Designing a minibinder for the thioesterase YigI

The target is the medium/long-chain acyl-CoA thioesterase YigI from Burkholderiales: MTGAEPTGERDGVITALQDAGWRQRALRGFAERMGPLWTRKEAEGWAYGILATPDHLNPGGFVHGGVLCALFDHVVSAVAWEAVDRRACVTVHLNTQFLTAAREGQFLEARGSVVRVTSTLVFVEAALNCGDAELLRGSSVQKIMG

The starting binder has 85 residues: DDDDEDFDEEEIQKALAAAADIVKKNDGGEMSEDSKKYARRILESLKKGGNVDMAIFFLEMAVDEGEPGLEAILRLLEKKYRRRR

Structure prediction before any mutation:
Amino acid sequence: MTGAEPTGERDGVITALQDAGWRQRALRGFAERMGPLWTRKEAEGWAYGILATPDHLNPGGFVHGGVLCALFDHVVSAVAWEAVDRRACVTVHLNTQFLTAAREGQFLEARGSVVRVTSTLVFVEAALNCGDAELLRGSSVQKIMG
Amino acid sequence: DDDDEDFDEEEIQKALAAAADIVKKNDGGEMSEDSKKYARRILESLKKGGNVDMAIFFLEMAVDEGEPGLEAILRLLEKKYRRRR
């Protein structure tokens, strides 16, 4: 007898993400304001994600571009940090192109890769997707601090 | 709070030794060289003014994939930085 109906749609989405290998991370500071960051270990590195909620929306009802930028900034910073054996890095440049609007309820996935490492700089590229839709693509330059 | 939360070299060595001791006591083993290297890099990043929240974030991910010694390091950092007010 499985007539129990209302698991919330969010509970079902959370369970599905966990079953797919995603884990929620509670970050402090600015990242806290964006809600939990999701991570998943993959063969080539880490994927990052945010489940879009009403708190992320702009007045037009789409996910705010600033939310996409925050996720993008996180992923390029993480890629750079990993690439230089966890040496401290600071963002020098972010370049983004917003390609497709995102909506509440979508799971926004971000992945990046190193383009080049020099003695003082890391060049990174990344994209944000929801399913087949590419939401944002961009690049970053990170300065290695130590 | 008047504690300096940044690590100097002596504190790094003490943290690594404490983690190795925990691994030895729990399993009779040793921290792997990869785990020691990773832990040292994180602690050195903090010594050079690295972001504490990012360091804890990555360490949590590594603990999910790795050695109990990294968990000891994670717990030490959480205690040190959660008590700041």
């Amino acid at each position: 007898m499985t007539g129990a109906e209302p698991t919330g749609e969010r509970d079902g989405v959370i369970t599905a993400l966990q079953d797919a290998g995603w884990r929620q991370r509670a970050l402090r500071g600015f990242a806290e304001r964006m809600g939990p960051l999701w991570t998943r270990k993959e063969a080539e590195g880490w994927a990052y994600g945010i489940l879009a909620t009403p708190d992320h929306l702009n007045p037009g009802g789409f996910v705010h571009g600033g939310v996409l930028c925050a996720l993008f900034d996180h992923v390029v910073s993480a890629v750079a940090w990993e690439a230089v054996d966890r040496r401290a890095c600071v963002t020098v440049h972010l370049n983004t192109q917003f390609l497709t609007a995102a909506r509440e309820g979508q799971f926004l996935e971000a992945r990046g890769s190193v383009v080049r490492v020099t003695s003082t700089l890391v060049f990174v590229e990344a994209a944000l997707n929801c399913g087949d839709a590419e939401l944002l693509r961009g690049s970053s330059v990170q300065k290695i601090m130590g | 709070d008047d504690d300096d939360e940044d690590f100097d070299e002596e504190e790094i060595q003490k943290a690594l030794a404490a983690a190795a001791d925990i691994v030895k006591k729990n399993d009779g083993g040793e921290m792997s060289e990869d785990s020691k290297k990773y832990a040292r890099r994180i602690l050195e990043s903090l010594k050079k003014g690295g972001n504490v929240d990012m360091a804890i974030f990555f360490l949590e991910m590594a603990v999910d994939e790795g050695e109990p010694g990294l968990e000891a390091i994670l717990r030490l950092l959480e205690k040190k930085y959660r008590r700041r007010r």

The target site combines a helix (His74, Ser77, Ala78, Trp81, Glu82, Val84), strands (Thr39, Lys41, Trp46, Tyr48) and loops (Arg23, Arg25, Leu27, Arg28, Leu37, Asp85 to Ala88, Met145, Gly146). All structures and binding outcomes here are computational estimates, and none has been measured. Substitutions are always in the binder, and each variant is built on the baseline, the best design so far. The starting binder cannot be placed reliably on the target.

1. Can I order p.Arg41Trp, p.Lys48Gln and p.Glu60Trp together without expecting to lose binding? Result: No, predicted binding drops. These changes in binder helices 2 and 3 leave the placement uncertain, so no contacts explain the decline. The baseline stays.

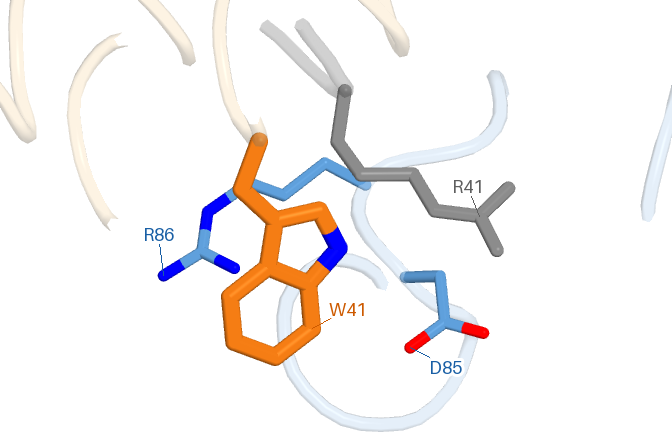
Binder p.Arg41Trp is shown with target Asp85 and Arg86, with the old side chain gray, the new one orange and target residues blue. Throughout, dashed lines are the polar contacts of just the one model drawn; the text follows the consensus of the predictions, so the two can differ.

2. Should p.Asp53Glu be considered a downgrade? Result: No, it is predicted to be a lateral move. Lengthening this helix 3 side chain preserves its negative charge, and the binder still lacks a dependable position. The baseline stays.

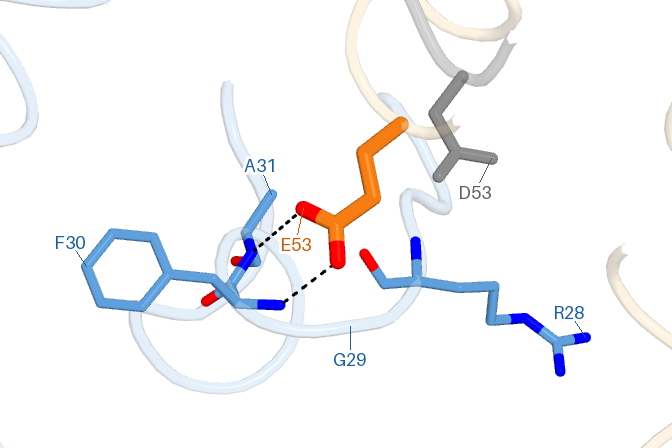
Binder p.Asp53Glu is shown with target Arg28, Gly29, Phe30 and Ala31.

3. Does combining p.Asp53Asn, p.Phe57Trp and p.Asp64Asn improve on the baseline? Result: No, predicted binding is on a par. Removing negative charges and enlarging an aromatic side chain on helix 3 yields no trustworthy interface. The variant is set aside.

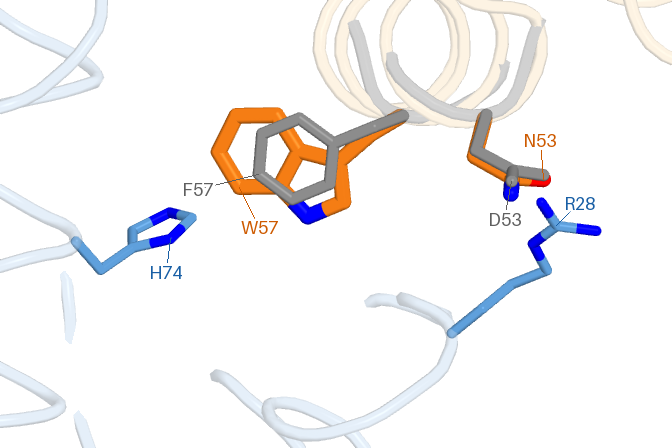
Binder p.Phe57Trp and p.Asp53Asn are shown with target Arg28 and His74, with the old binder laid onto the new pose.

4. Is the combination of p.Ser45Gln, p.Met61Thr and p.Asp64Glu neutral for binding? Result: No, it is predicted to be detrimental. With helices 2 and 3 still not reliably placed, the loss has no structural explanation. The baseline stays.

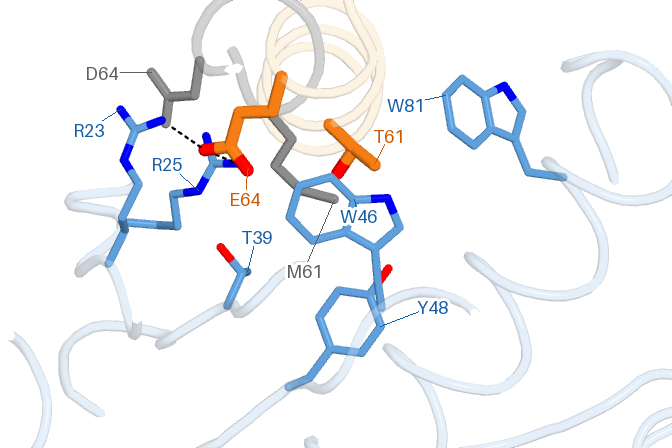
Binder p.Asp64Glu and p.Met61Thr are shown with target Arg23, Arg25, Thr39, Trp46, Tyr48 and Trp81.

5. Can I order p.Phe57Leu without expecting to lose binding? Result: Yes, predicted binding improves. The binder now has a credible position, with Leu57 on helix 3 resting against target Arg25, Leu27 and Leu37. A compact hydrophobic side chain may fit this patch more easily than phenylalanine or the tryptophan of variant 3. This becomes the baseline.

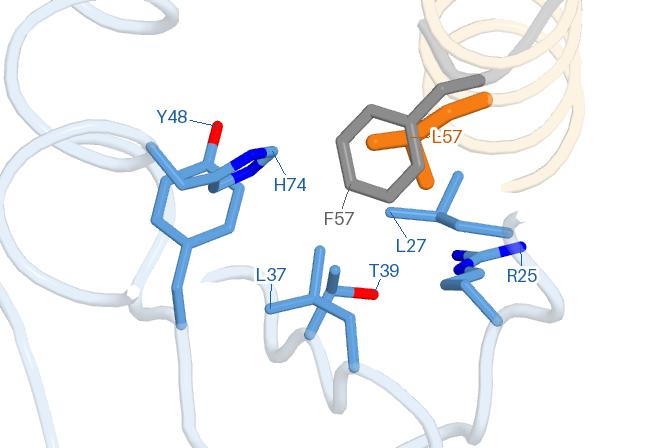
Binder p.Phe57Leu is shown with target Arg25, Leu27, Leu37, Thr39, Tyr48 and His74.

6. Is p.Arg41Tyr a downgrade? Result: Yes, a predicted downgrade. Binder Arg41 on helix 2 lies against target Asp85 and Arg86 and forms a salt bridge with Asp85. With tyrosine, the placement becomes uncertain again. A bulky ring may suit this polar loop poorly, consistent with the tryptophan in variant 1. Arg41 stays.

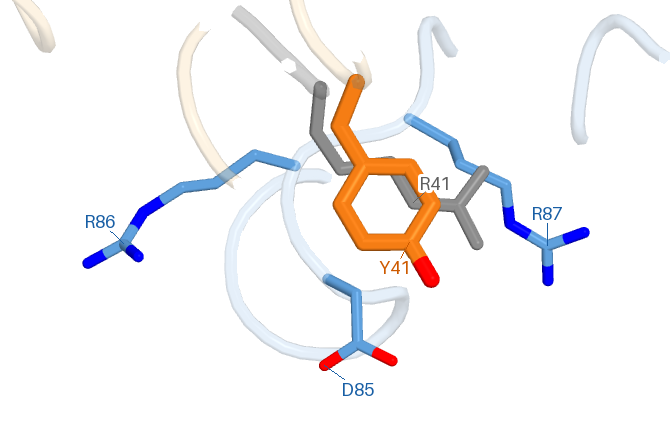
Binder p.Arg41Tyr is shown with target Asp85, Arg86 and Arg87.

7. Does p.Tyr38Leu bind better than the baseline? Result: No, modelled binding is comparable. Binder Tyr38 on helix 2 leans on target Arg86 and hydrogen-bonds to it, whereas leucine only grazes it. Binder Ile42 also loses contact with target Arg86, and binder Met61 with target Tyr48. These interactions seem dispensable here, but Tyr38 stays.

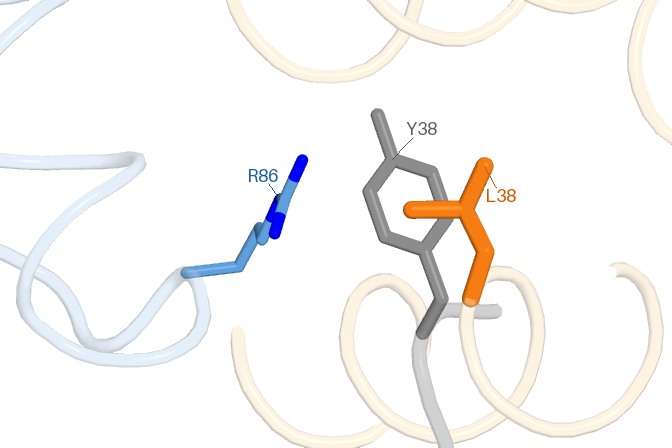
Binder p.Tyr38Leu is shown with target Arg86.

8. Are p.Lys48Met and p.Phe58Ile neutral together? Result: No, they are predicted to be beneficial. On helix 2, binder Met48 settles against target Met145 and Gly146, which lysine scarcely reaches. On helix 3, Ile58 keeps phenylalanine's contacts with target Ala78 and Trp81 and adds Glu82 and Arg86. Binder Ser45 gains a hydrogen bond to the target Ala88 backbone, and binder Ala55 and Glu60 meet target Trp81 and Arg25 respectively, although binder Tyr38 loses its hydrogen bond. Closer nonpolar packing plausibly helps, but neither substitution is tested alone. Both enter the baseline.

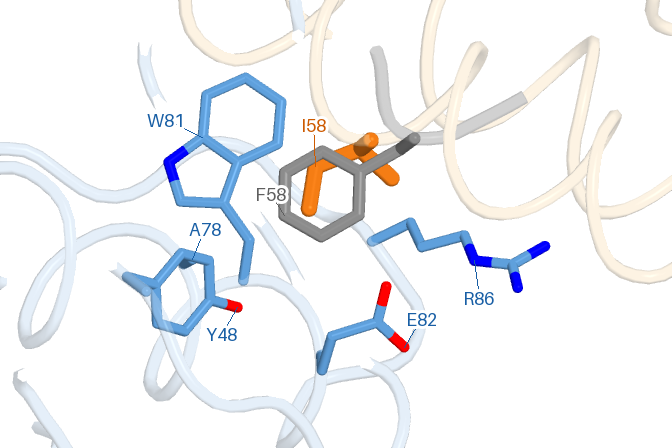
Binder p.Phe58Ile is shown with target Tyr48, Ala78, Trp81, Glu82 and Arg86.

9. Can I order p.Tyr38His, p.Tyr81Asp and p.Arg84Lys without expecting to lose binding? Result: Yes, binding is predicted to hold steady. Binder His38 preserves the contact with target Arg86. On helix 4, binder Asp81 trades tyrosine's packing and backbone hydrogen bond with target Arg28 for a salt bridge, perhaps an even exchange. Neither residue at binder loop position 84 engages the target consistently. The baseline stays.

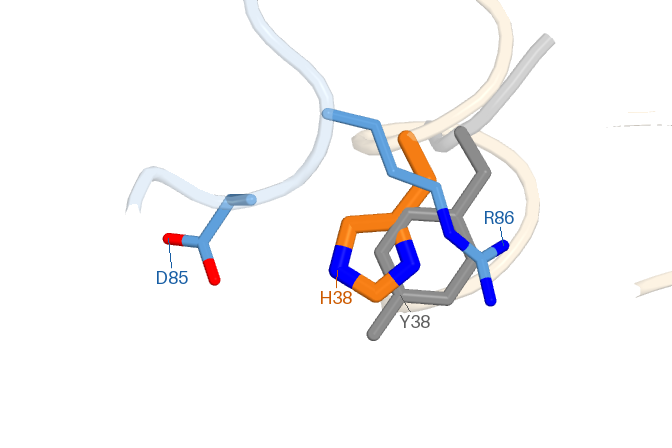
Binder p.Tyr38His is shown with target Asp85 and Arg86.

10. Should p.Met54Tyr count as a downgrade? Result: Yes, a large predicted downgrade. Binder Met54 on helix 3 nestles against His74, Ser77, Ala78 and Trp81 of the target helix. With tyrosine, the binder can no longer be positioned reliably. A rigid ring probably cannot fit where flexible methionine does. Met54 stays.

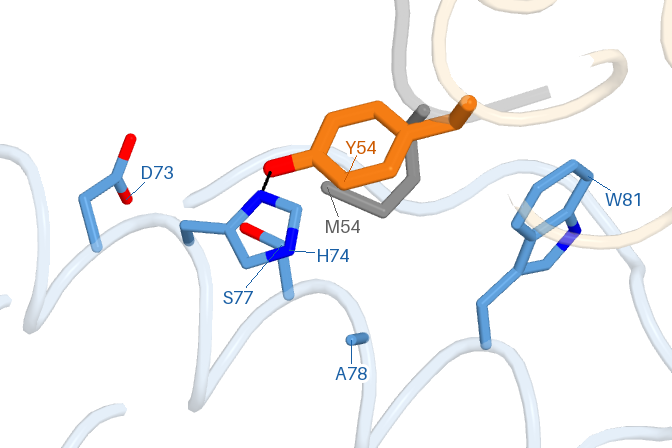
Binder p.Met54Tyr is shown with target Asp73, His74, Ser77, Ala78 and Trp81.

11. Does combining p.Glu5Asp, p.Met61Leu and p.Ala62Asp improve binding? Result: Yes, predicted binding improves greatly. On helix 3, binder Leu61 keeps methionine's contacts with target Trp46 and Tyr48 and adds Thr39. Where alanine only brushes target Arg86, binder Asp62 forms a salt bridge, replacing one from binder Glu67. Binder Lys37 also pairs with target Asp85, and binder Arg41 meets target Arg86. Binder loop position 5 makes no lasting contact either way, so the helix changes are the likelier contributors. All three enter the baseline.

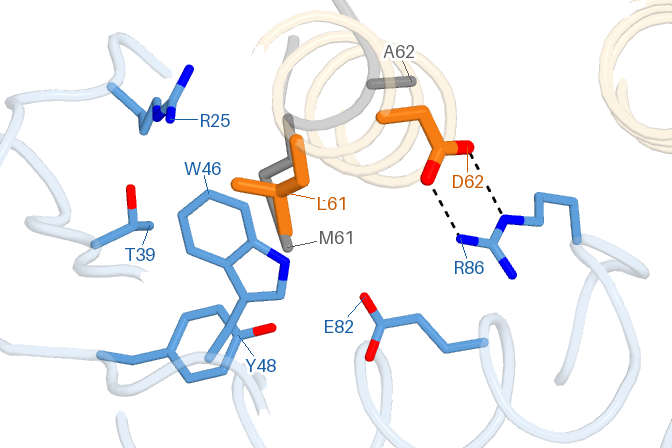
Binder p.Met61Leu and p.Ala62Asp are shown with target Arg25, Thr39, Trp46, Tyr48, Glu82 and Arg86.

12. Is restoring starting residues with p.Met48Lys, p.Leu57Phe and p.Asp62Ala neutral? Result: No, it is computed to be detrimental. Binder Lys48 loosens the contact with target Met145 and Gly146, and Ala62 cedes the target Arg86 salt bridge to binder Glu67. Binder Phe57 reaches beyond leucine's partners to target Leu27, Thr39, Tyr48 and His74, but binder Arg41, Met54 and Leu61 lose target Arg86, Ser77 and Tyr48 respectively. Wider contact at one position need not help overall, though the blame cannot be divided. The baseline stays.

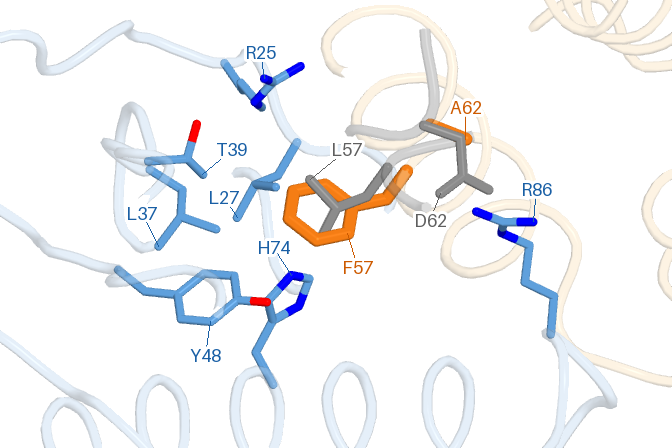
Binder p.Leu57Phe and p.Asp62Ala are shown with target Arg25, Leu27, Leu37, Thr39, Tyr48, His74 and Arg86.

13. Can I order p.Gly50Ala with p.Glu60Ser without expecting to lose binding? Result: Yes, modelled binding holds steady. Ala50, in a binder loop, rests on target Met145, which glycine only skims. Ser60 on helix 3 gives up glutamate's salt bridge with target Arg25, and binder Arg41 loses contact with target Arg86. The effects may cancel, or each may be small. The baseline stays.

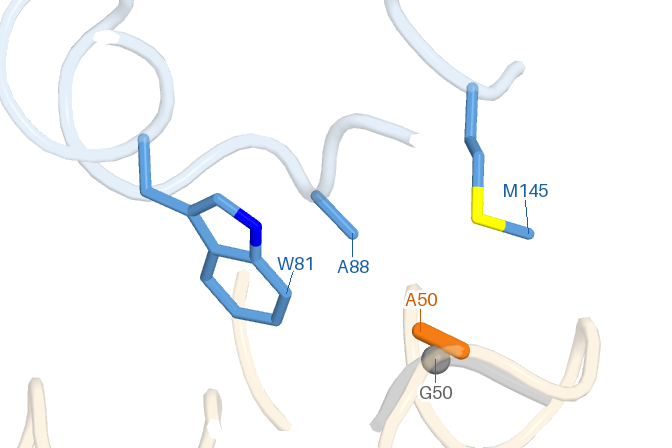
Binder p.Gly50Ala is shown with target Trp81, Ala88 and Met145.

14. Is p.Tyr81Leu a downgrade? Result: Yes, predicted binding falls sharply. Both side chains at this binder position make only glancing contact with target Arg28, though binder Ser45 loses its hydrogen bond to target Ala88. The local contacts do not explain so large a drop, particularly as aspartate is tolerated in variant 9. Tyr81 stays.

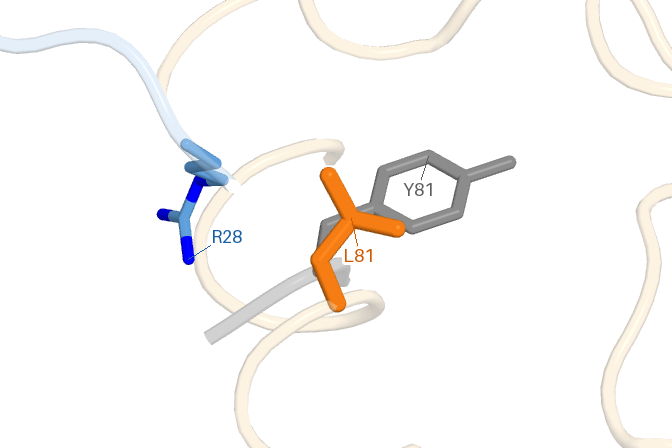
Binder p.Tyr81Leu is shown with target Arg28.

15. Does p.Gly50Val with p.Asn51Met bind better than the baseline? Result: No, predicted binding declines. Binder Met51 firms up asparagine's faint contact with target Trp81 and adds Val90, but Val50 loses glycine's light touch on target Ala88 and Met145. The binder Ser45 hydrogen bond disappears too, and binder Met48 leaves target Gly146. The bulkier pair may distort this binder loop. Neither is kept.

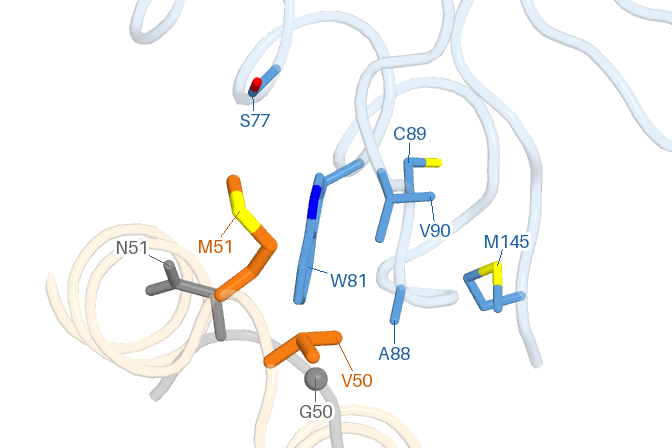
Binder p.Asn51Met and p.Gly50Val are shown with target Ser77, Trp81, Ala88, Cys89, Val90 and Met145.

16. Is the combination of p.Phe7Ile, p.Arg41Asn and p.Glu60Ser neutral? Result: No, it is predicted to be beneficial. Binder Asn41 replaces arginine's salt bridge to target Asp85 with a hydrogen bond to that residue's backbone, while still lying against target Arg86 and Arg87. Binder Ser60 again surrenders the salt bridge to target Arg25, binder Leu57 gains target His74, and binder loop position 7 remains without steady contact. A small, neutral amide may suit the arginine-rich loop, although its effect is not isolated. All three are kept.

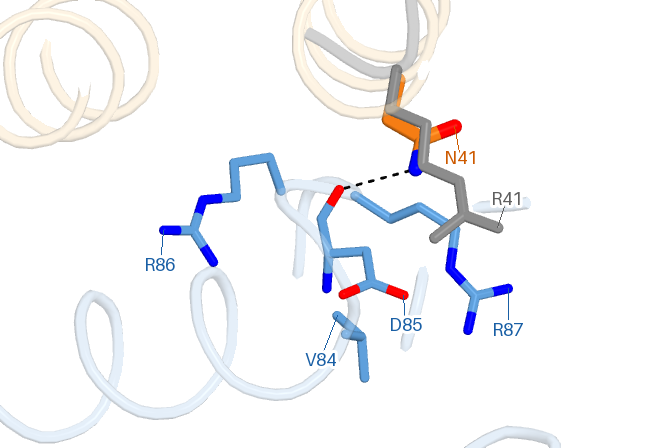
Binder p.Arg41Asn is shown with target Val84, Asp85, Arg86 and Arg87.

Variant 16 is the best design, with a confidently modelled interface and far better predicted binding than the start: DDDDDDIDEEEIQKALAAAADIVKKNDGGEMSEDSKKYARNILESLKMGGNVDMAILILSLDVDEGEPGLEAILRLLEKKYRRRR

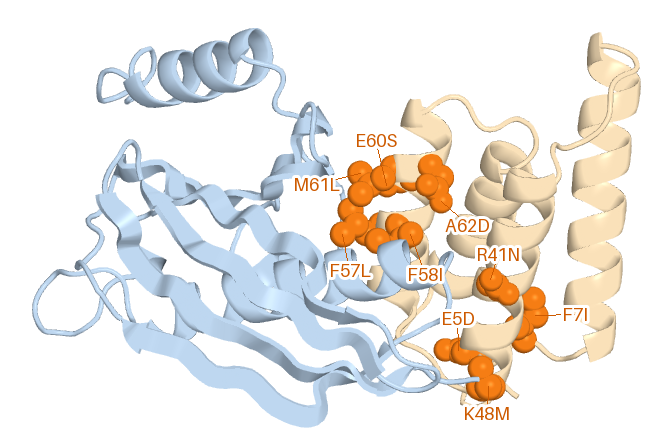
The final complex shows the target in pale blue, the binder in pale orange and side chains that differ from the start as orange spheres.

For this target, the predictions favor a nonaromatic, hydrophobic face on binder helix 3. Met54 and Ile58 cover the target helix around Ala78 and Trp81, Leu57 meets target Arg25, Leu37 and His74, and Leu61 lies on target Thr39, Trp46 and Tyr48. On binder helix 2, Met48 extends the packing to target Met145 and Gly146.

Polar partners surround this core. Binder Asn41 and Ser45 hydrogen-bond to the backbone of target Asp85 and Ala88 respectively. Binder Lys37 pairs with target Asp85, binder Asp62 with target Arg86, binder Asp64 with target Arg23 and Arg25, and binder Glu65 with target Lys41. These roles come from the modelled structure, and none is tested by a substitution on its own.

Binder positions 38 and 60 appear tolerant. The predictions disfavor aromatic rings at binder positions 41, 54 and 57, leucine at 81, and the bulky pairing of Val50 with Met51.